The target was a DUF961 domain-containing protein from Eubacteriales, possibly a single domain of it.

Target sequence: MSKLVGFRRFTSKKNGKDYCVAEVVTPFNQRELNAGAVGSKTEQVFMPENQYDLLKTSDIGKELQFDYELSGGRAYLVNVTVK

Starting nanobody, numbered sequentially along the chain: EVQLVESGGGLVQPGGSLRLSCAASGFITNIYIEAWYRQAPGKGRELVAGIFALGDIIYADSVKGRFTISRDNAKNTLYLQMNSLRPEDTAVYYCAAEQRDVERPGEEIIYWGQGTLVTVSS

A model of the two together, with the target as the first chain:
Amino acid sequence: MSKLVGFRRFTSKKNGKDYCVAEVVTPFNQRELNAGAVGSKTEQVFMPENQYDLLKTSDIGKELQFDYELSGGRAYLVNVTVK
Amino acid sequence: EVQLVESGGGLVQPGGSLRLSCAASGFITNIYIEAWYRQAPGKGRELVAGIFALGDIIYADSVKGRFTISRDNAKNTLYLQMNSLRPEDTAVYYCAAEQRDVERPGEEIIYWGQGTLVTVSS
């Protein structure tokens, strides 16, 4: 379960392209807790290009669902759903 | 410096099991996915199983239900439990850590291990 805690748009100086990054927190799993983890882990997620406008201020605190696909033998995030 | 070292490969009969290990040294920040890939002779390298930094797990369809990926954070070690092995699972298996950094968008850095050979044969 990953909760949205922030998001931002920016333009890369290197390639001139726009990006959207979601800031999420997710609980440690039971094995991580048993090994001494405390609190929640945080991650930054690059949003799919067709979803840069998906997230709204009202979505802060909501759960996100991530859909991945294999393409060319590699894994890619292809869709994010706000629950 | 980041190093990934695989172990646990070998020769096994069809239907058998092997457990691969990948010990990581050095610091890797901004990990997107930690994964096992494989490459059979004459074929491209393909993802077999991965653990995303957010905890989601993905498997190639060809190994679902037979392989299990896991991680021991205390040992900084990634595992692949391979059950019900088939001859088509014969390949060199590579451990990988893919790094994505919001300060370097569009620039993926993948750290690879040297590979460990798995042969499934009678």

All structures and outcomes described here were computed by a structure prediction model, and binding was never measured.

Round 1 introduced Ile31Leu in CDR1 and Ile110Leu in CDR3. By the model, the variant was less likely to bind than the starting nanobody, which remained the template, the best design so far. Ile31 had made no lasting contact, and Ile110 had only grazed the target's Arg74, yet with the two leucines the nanobody could not be placed reliably. Such sparse contacts did not explain the loss.

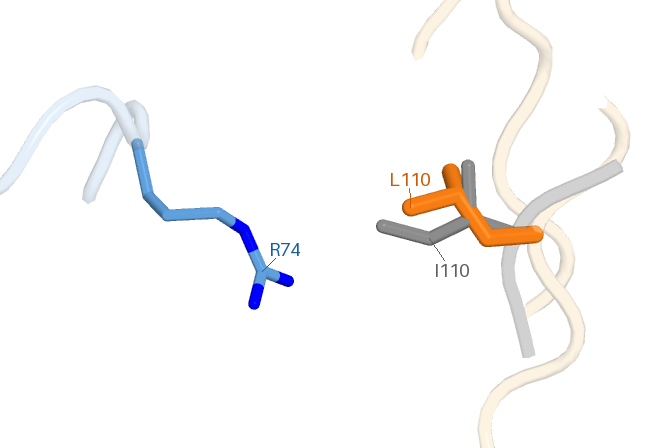
Ile110Leu beside the target's Arg74, with the old side chain in gray, the new one in orange and the target residue in blue. Each close-up shows one of several predicted models, with close polar atoms joined by dashes; the description keeps to bonds found in a majority of the models.

Round 2 paired Arg100Ile with Pro105Ile, both in CDR3, and was expected to give a weaker binder. Arg100 had sat near the like charge of the target's Arg74, while Pro105 had rested against the target's Phe10, Tyr19 and Phe46. The variant had no dependable binding position. Proline stiffens a loop and fits well against aromatic rings, so losing it may have outweighed any relief of charge repulsion, though the two mutations were not separated.

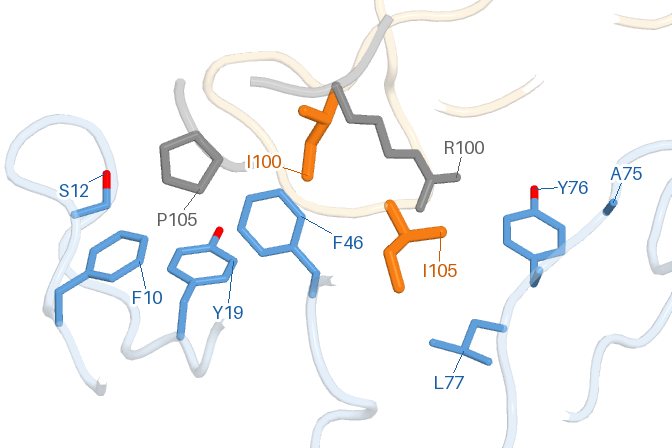
Pro105Ile and Arg100Ile laid onto the template's pose, with target residues including Phe10, Tyr19, Phe46 and Tyr76.

In round 3, Leu54Ser in CDR2 and Ile110Glu in CDR3 made binding less likely, according to the model. Leu54 had lain against the target's Glu43 and Phe66, and Ile110 at the edge of the target's Arg74. A small, polar serine would cover a phenylalanine poorly. Glutamate might in principle have paired with the arginine, but the predicted complex was too uncertain to show what either new residue did.

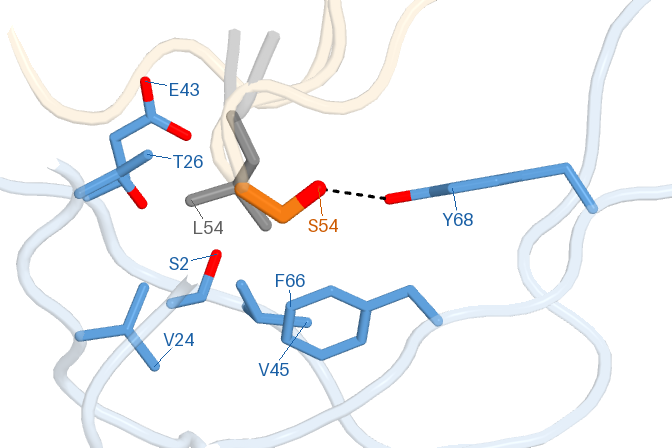
Leu54Ser with nearby target residues, including Glu43, Val45, Phe66 and Tyr68.

Round 4 combined Tyr32Phe in CDR1 with Phe52Leu in CDR2, and the prediction was a weaker binder. Tyr32 had formed a hydrogen bond to the backbone of the target's Leu77, and Phe52 had leaned on the target's Tyr68 and Ala75. The mutations removed a hydroxyl from one position and a flat aromatic ring from the other. Either loss could have been why the model no longer settled on an arrangement.

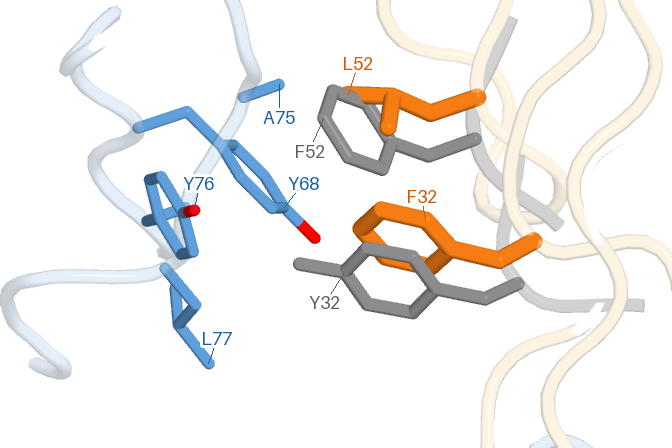
Tyr32Phe and Phe52Leu near the target's Tyr68, Ala75, Tyr76 and Leu77.

Round 5 changed the same positions with Tyr32Asn and Phe52Val. The model judged this variant less likely to bind than the template and could not position it with confidence. Both new side chains were shorter, so asparagine may have fallen short of the target's Leu77 backbone, and valine may have left the target's Tyr68 and Ala75 poorly covered.

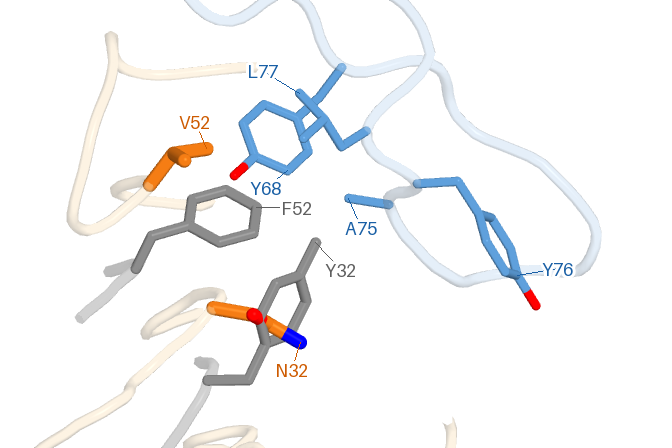
Phe52Val and Tyr32Asn with the target's Tyr68, Ala75, Tyr76 and Leu77.

Round 6 tested Glu98Tyr in CDR3, which was expected to weaken binding. Glu98 had formed a salt bridge with the target's Arg74, and the tyrosine variant yielded no trustworthy complex. A bulky, neutral ring cannot balance an arginine's charge as a carboxylate does, which suggested that this position needed its acid. The starting nanobody stayed the template.

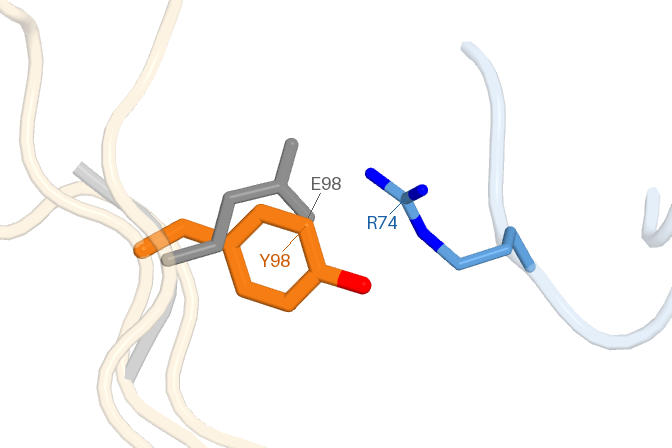
Glu98Tyr laid onto the template's pose, beside the target's Arg74.

Round 7 made the CDR1 mutation Glu34Thr. The variant was far more likely to bind, by the model, and became the template. Neither residue at position 34 kept a steady contact with the target. Elsewhere, the nanobody's Tyr32 gained a hydrogen bond to the backbone of the target's Ala75, its Arg71 lost a backbone hydrogen bond to the target's Arg31, and its Glu107 stopped resting against the target's Lys14. These shifts did not readily explain so large a gain. Possibly a small, neutral, strand-favoring threonine supported the binding surface better than a charged glutamate.

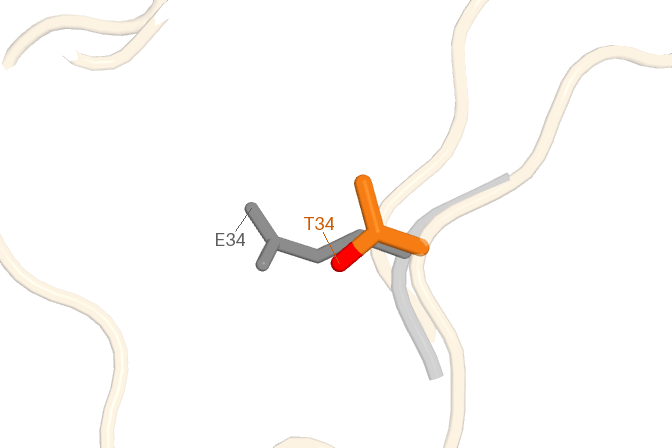
Glu34Thr, with no target residue close enough to be drawn.

Round 8 placed Val102Pro in CDR3 of the new template, and a far weaker binder was predicted. Valine had fitted against the target's Val21, Gln44 and Phe46, whereas proline kept only Gln44. The nanobody also lost the hydrogen bond from Tyr32 to the target's Ala75 and a salt bridge from Glu108 to the target's Arg74, although Glu107 settled back against the target's Lys14. In this template, proline appeared to draw the loop off a hydrophobic patch, and it was not kept.

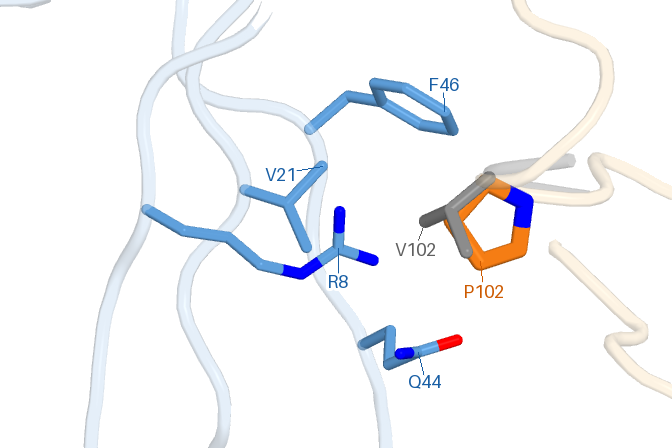
Val102Pro among the target's Arg8, Val21, Gln44 and Phe46.

Round 9 brought together Tyr32Phe in CDR1 and Arg100Lys in CDR3. The result was expected to be a stronger binder, and both mutations joined Glu34Thr in the template. Where Tyr32 had hydrogen-bonded to the backbone of the target's Ala75 and Leu77, Phe32 nestled against its Tyr68, Ala75, Tyr76 and Leu77, a largely nonpolar surface suited to a plain ring. Lys100 kept arginine's contact with the target's Phe46 but no longer crowded the positive charge of its Arg74. The nanobody's Asn30 also gained a hydrogen bond to the target's Gln44.

Closer packing, reduced repulsion or both could have accounted for the gain. The result also cast suspicion on Phe52Leu in round 4, though the template had changed since then.

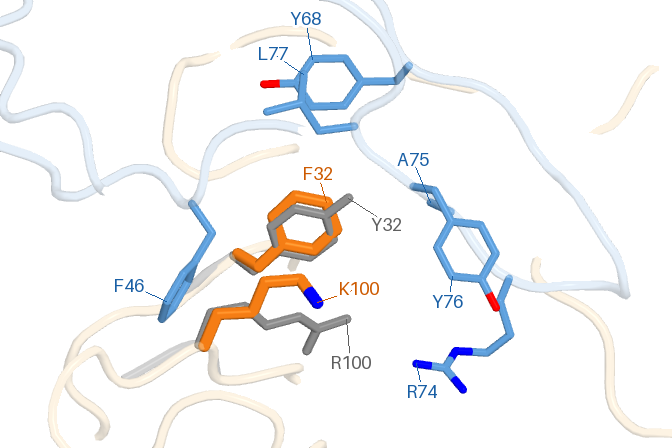
Tyr32Phe and Arg100Lys with the target's Phe46, Tyr68, Arg74, Ala75, Tyr76 and Leu77.

In round 10, Ala53Ser in CDR2 left the modelled likelihood of binding about the same, and the template kept alanine. Alanine had brushed the target's Lys41 and Glu43, while serine brushed only Glu43. The hydrogen bond from Asn30 to the target's Gln44 disappeared at no evident cost, suggesting that it contributed little.

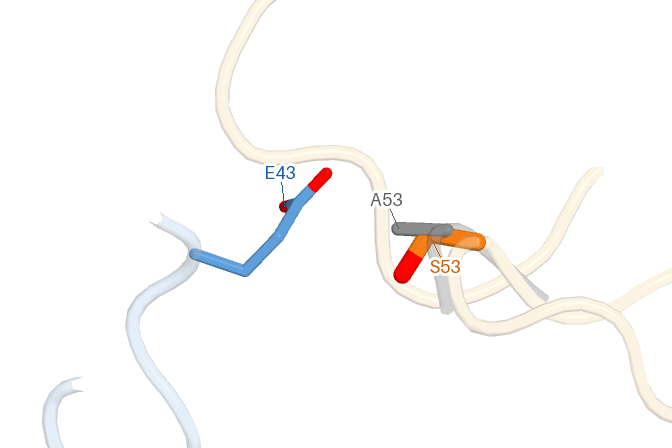
Ala53Ser next to the target's Glu43.

Round 11 tried Val102Pro again, now alongside Phe32 and Lys100. The variant was expected to bind about as strongly as the template and was not adopted. This time proline preserved valine's contacts with the target's Val21, Gln44 and Phe46. The contrast with round 8 suggested that covering this patch was what mattered, and that proline's ability to do so depended on the residues around it.

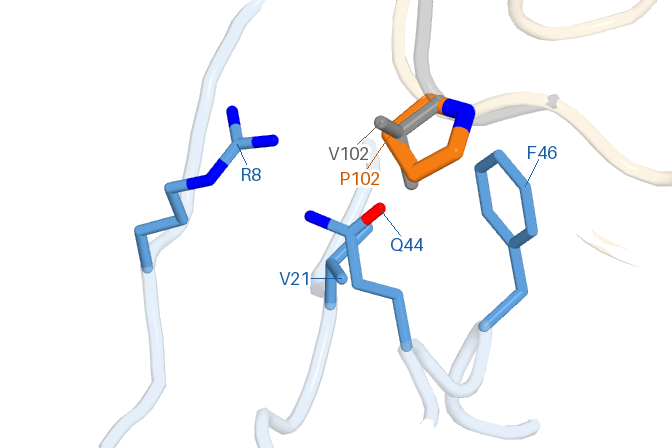
Val102Pro beside the target's Arg8, Val21, Gln44 and Phe46.

Round 12 introduced Ile57Thr in CDR2, with no appreciable change in predicted binding. Neither side chain made a lasting contact with the target, which probably explained why a more polar residue of similar branched shape was tolerated. The template retained isoleucine.

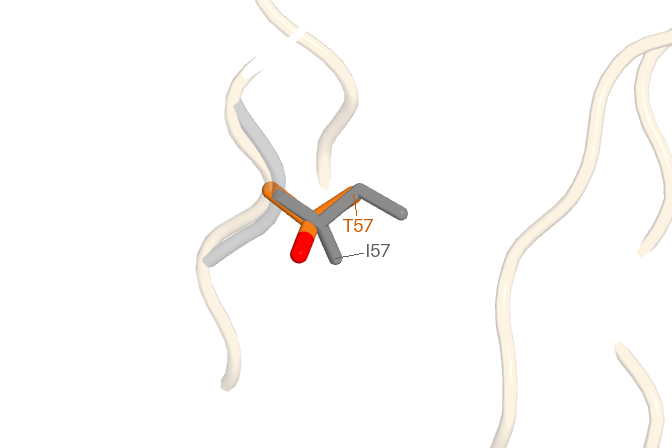
Ile57Thr, with no target residue near enough to appear.

With Glu103Asp in CDR3, the round 13 variant was about as likely to bind as the template, by the model, and was set aside. Glutamate had had no steady partner, and aspartate only skimmed the target's Lys14. Shortening this peripheral side chain while keeping its charge seemed to matter little.

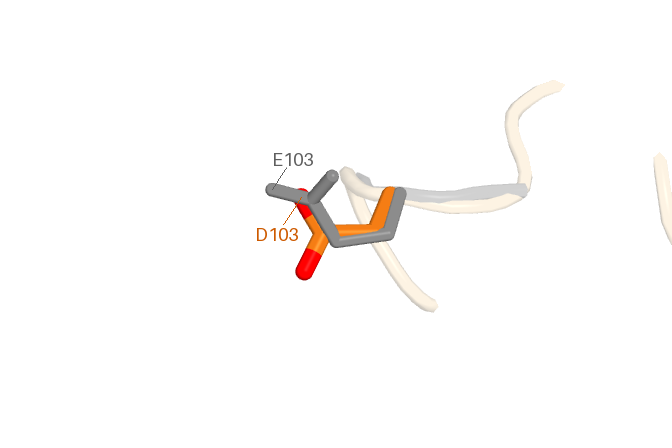
Glu103Asp, with no target residue within drawing range.

Round 14 tested Leu54Met in CDR2, and the expected binding strength was essentially unchanged. Methionine kept leucine's contacts with the target's Glu43 and Phe66 and also reached its Val45. The longer, more flexible chain may have paid for that reach in lost freedom of movement. Either hydrophobic residue appeared to serve, and leucine stayed.

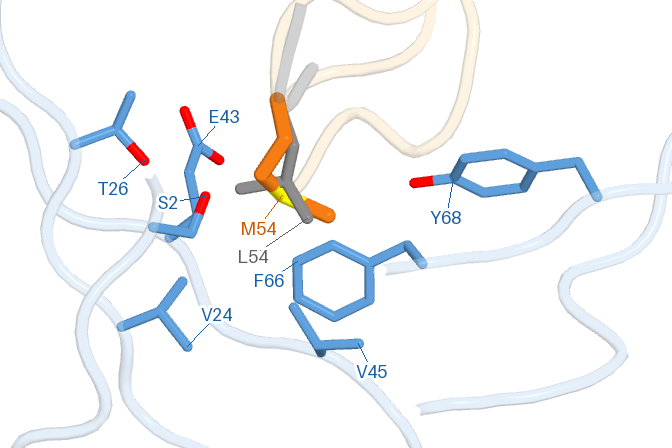
Leu54Met among target residues including Glu43, Val45, Phe66 and Tyr68.

Round 15 made the CDR2 mutation Phe52Tyr, which the model found far less likely to bind. Tyrosine met the target's Tyr68 and Ala75 just as phenylalanine had, so the contacts did not explain the drop. One possibility was that the added hydroxyl became buried without a hydrogen-bonding partner. The template kept Phe52.

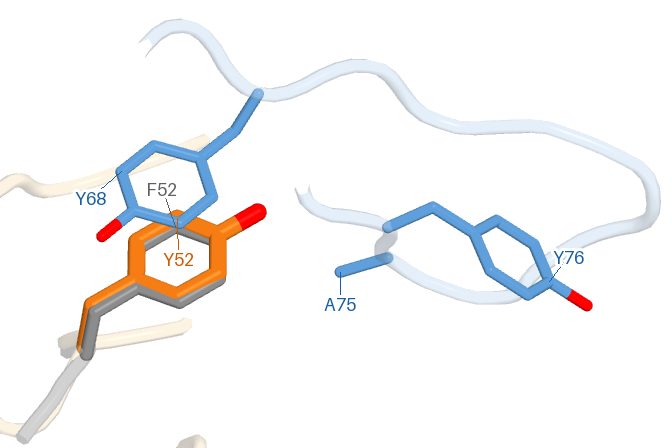
Phe52Tyr with the target's Tyr68, Ala75 and Tyr76.

Round 16 combined Leu54Thr in CDR2 with Gly106Arg in CDR3. This variant was expected to be a far weaker binder and was dropped. Thr54 still touched the target's Phe66 and formed a hydrogen bond to its Tyr68, but lost leucine's contact with Glu43. Gly106 had only lightly met the target's Asn15 and Tyr19. Arg106 lay against that tyrosine, hydrogen-bonded to it and formed a salt bridge with the target's Glu49, but also approached the like charge of its Lys17.

Elsewhere, the nanobody's Arg71 came near the target's Lys41, Pro105 gained contact with the target's Ser12, and Asn30 lost its bond to the target's Gln44. Charge repulsion, reduced hydrophobic cover or the loss of glycine's flexibility may have outweighed the new bonds, and neither mutation could be blamed alone.

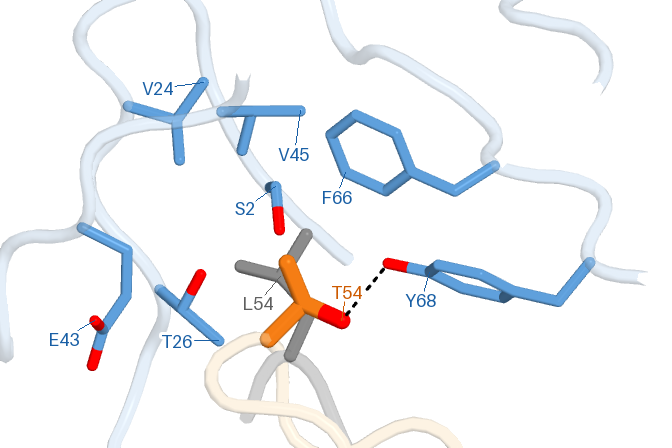
Leu54Thr with surrounding target residues, including Glu43, Val45, Phe66 and Tyr68.

In round 17, Ala53Gly in CDR2 made the nanobody neither clearly more nor less likely to bind, by the model. Glycine kept alanine's faint contact with the target's Lys41 and Glu43. Together with the serine variant, this suggested that any of these small residues would do, and the template was left as it was.

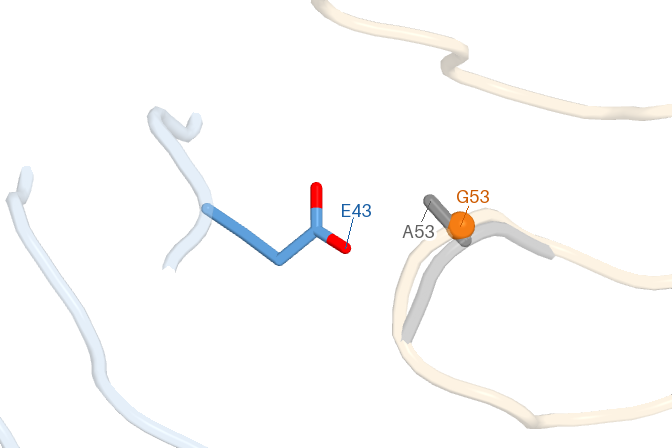
Ala53Gly beside the target's Glu43.

Round 18 paired Asp56Pro in CDR2 with Val102Pro in CDR3, and predicted binding stayed about level, so neither was carried forward. Pro56 rested on the target's Tyr68 as aspartate had, and Pro102 kept valine's contacts with the target's Val21, Gln44 and Phe46. The contact at position 56 apparently did not require a negative charge.

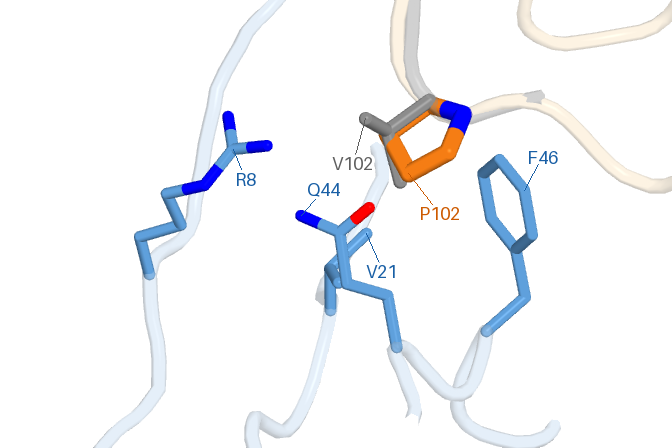
Val102Pro with the target's Arg8, Val21, Gln44 and Phe46.

The best design overall was the template from round 9, carrying Tyr32Phe, Glu34Thr and Arg100Lys. By the model, it was far more likely to bind than the starting nanobody, although its interface was predicted with only moderate confidence.

Final sequence: EVQLVESGGGLVQPGGSLRLSCAASGFITNIFITAWYRQAPGKGRELVAGIFALGDIIYADSVKGRFTISRDNAKNTLYLQMNSLRPEDTAVYYCAAEQKDVERPGEEIIYWGQGTLVTVSS

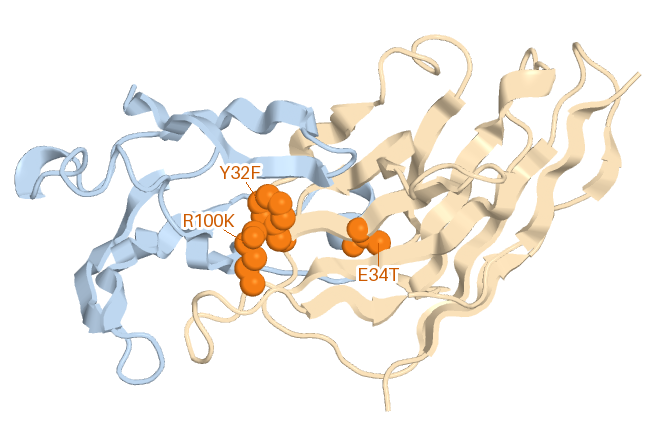
The whole final complex, with the target in pale blue, the nanobody in pale orange and the side chains changed by Tyr32Phe, Glu34Thr and Arg100Lys as orange spheres.

Taken together, the predictions favored a binder that covered the target's nonpolar strand surfaces. The nanobody's Phe32 and Phe52 met the area around the target's Tyr68 and Ala75, with its Leu47 and Ile58 against the neighboring Leu70. Position 54 suited leucine or methionine against the target's Phe66. In CDR3, Pro105 met the target's Phe10, Tyr19 and Phe46, while valine at position 102 covered the target's Val21 and Phe46 more dependably than proline.

Around the target's Arg74, the preferred design offered salt bridges from Glu98 and Glu108 and the ring of framework Tyr37, with the backbone of Leu47 bonded to the target's adjacent Gly73. It carried lysine at position 100, although that mutation was assessed only together with Tyr32Phe. Further salt bridges joined Glu107 to the target's Lys14 and Asp72 to the target's Arg31. The clearest single gain came from threonine in place of glutamate at position 34, which had no steady target contact.

The predictions disfavored tyrosine at position 52 or 98. They also went against paired mutations that shrank Phe52, made position 54 polar, replaced Pro105 or put arginine at position 106, though individual causes there remained uncertain. The substitutions tried at positions 53, 56, 57 and 103 were tolerated but brought no predicted benefit.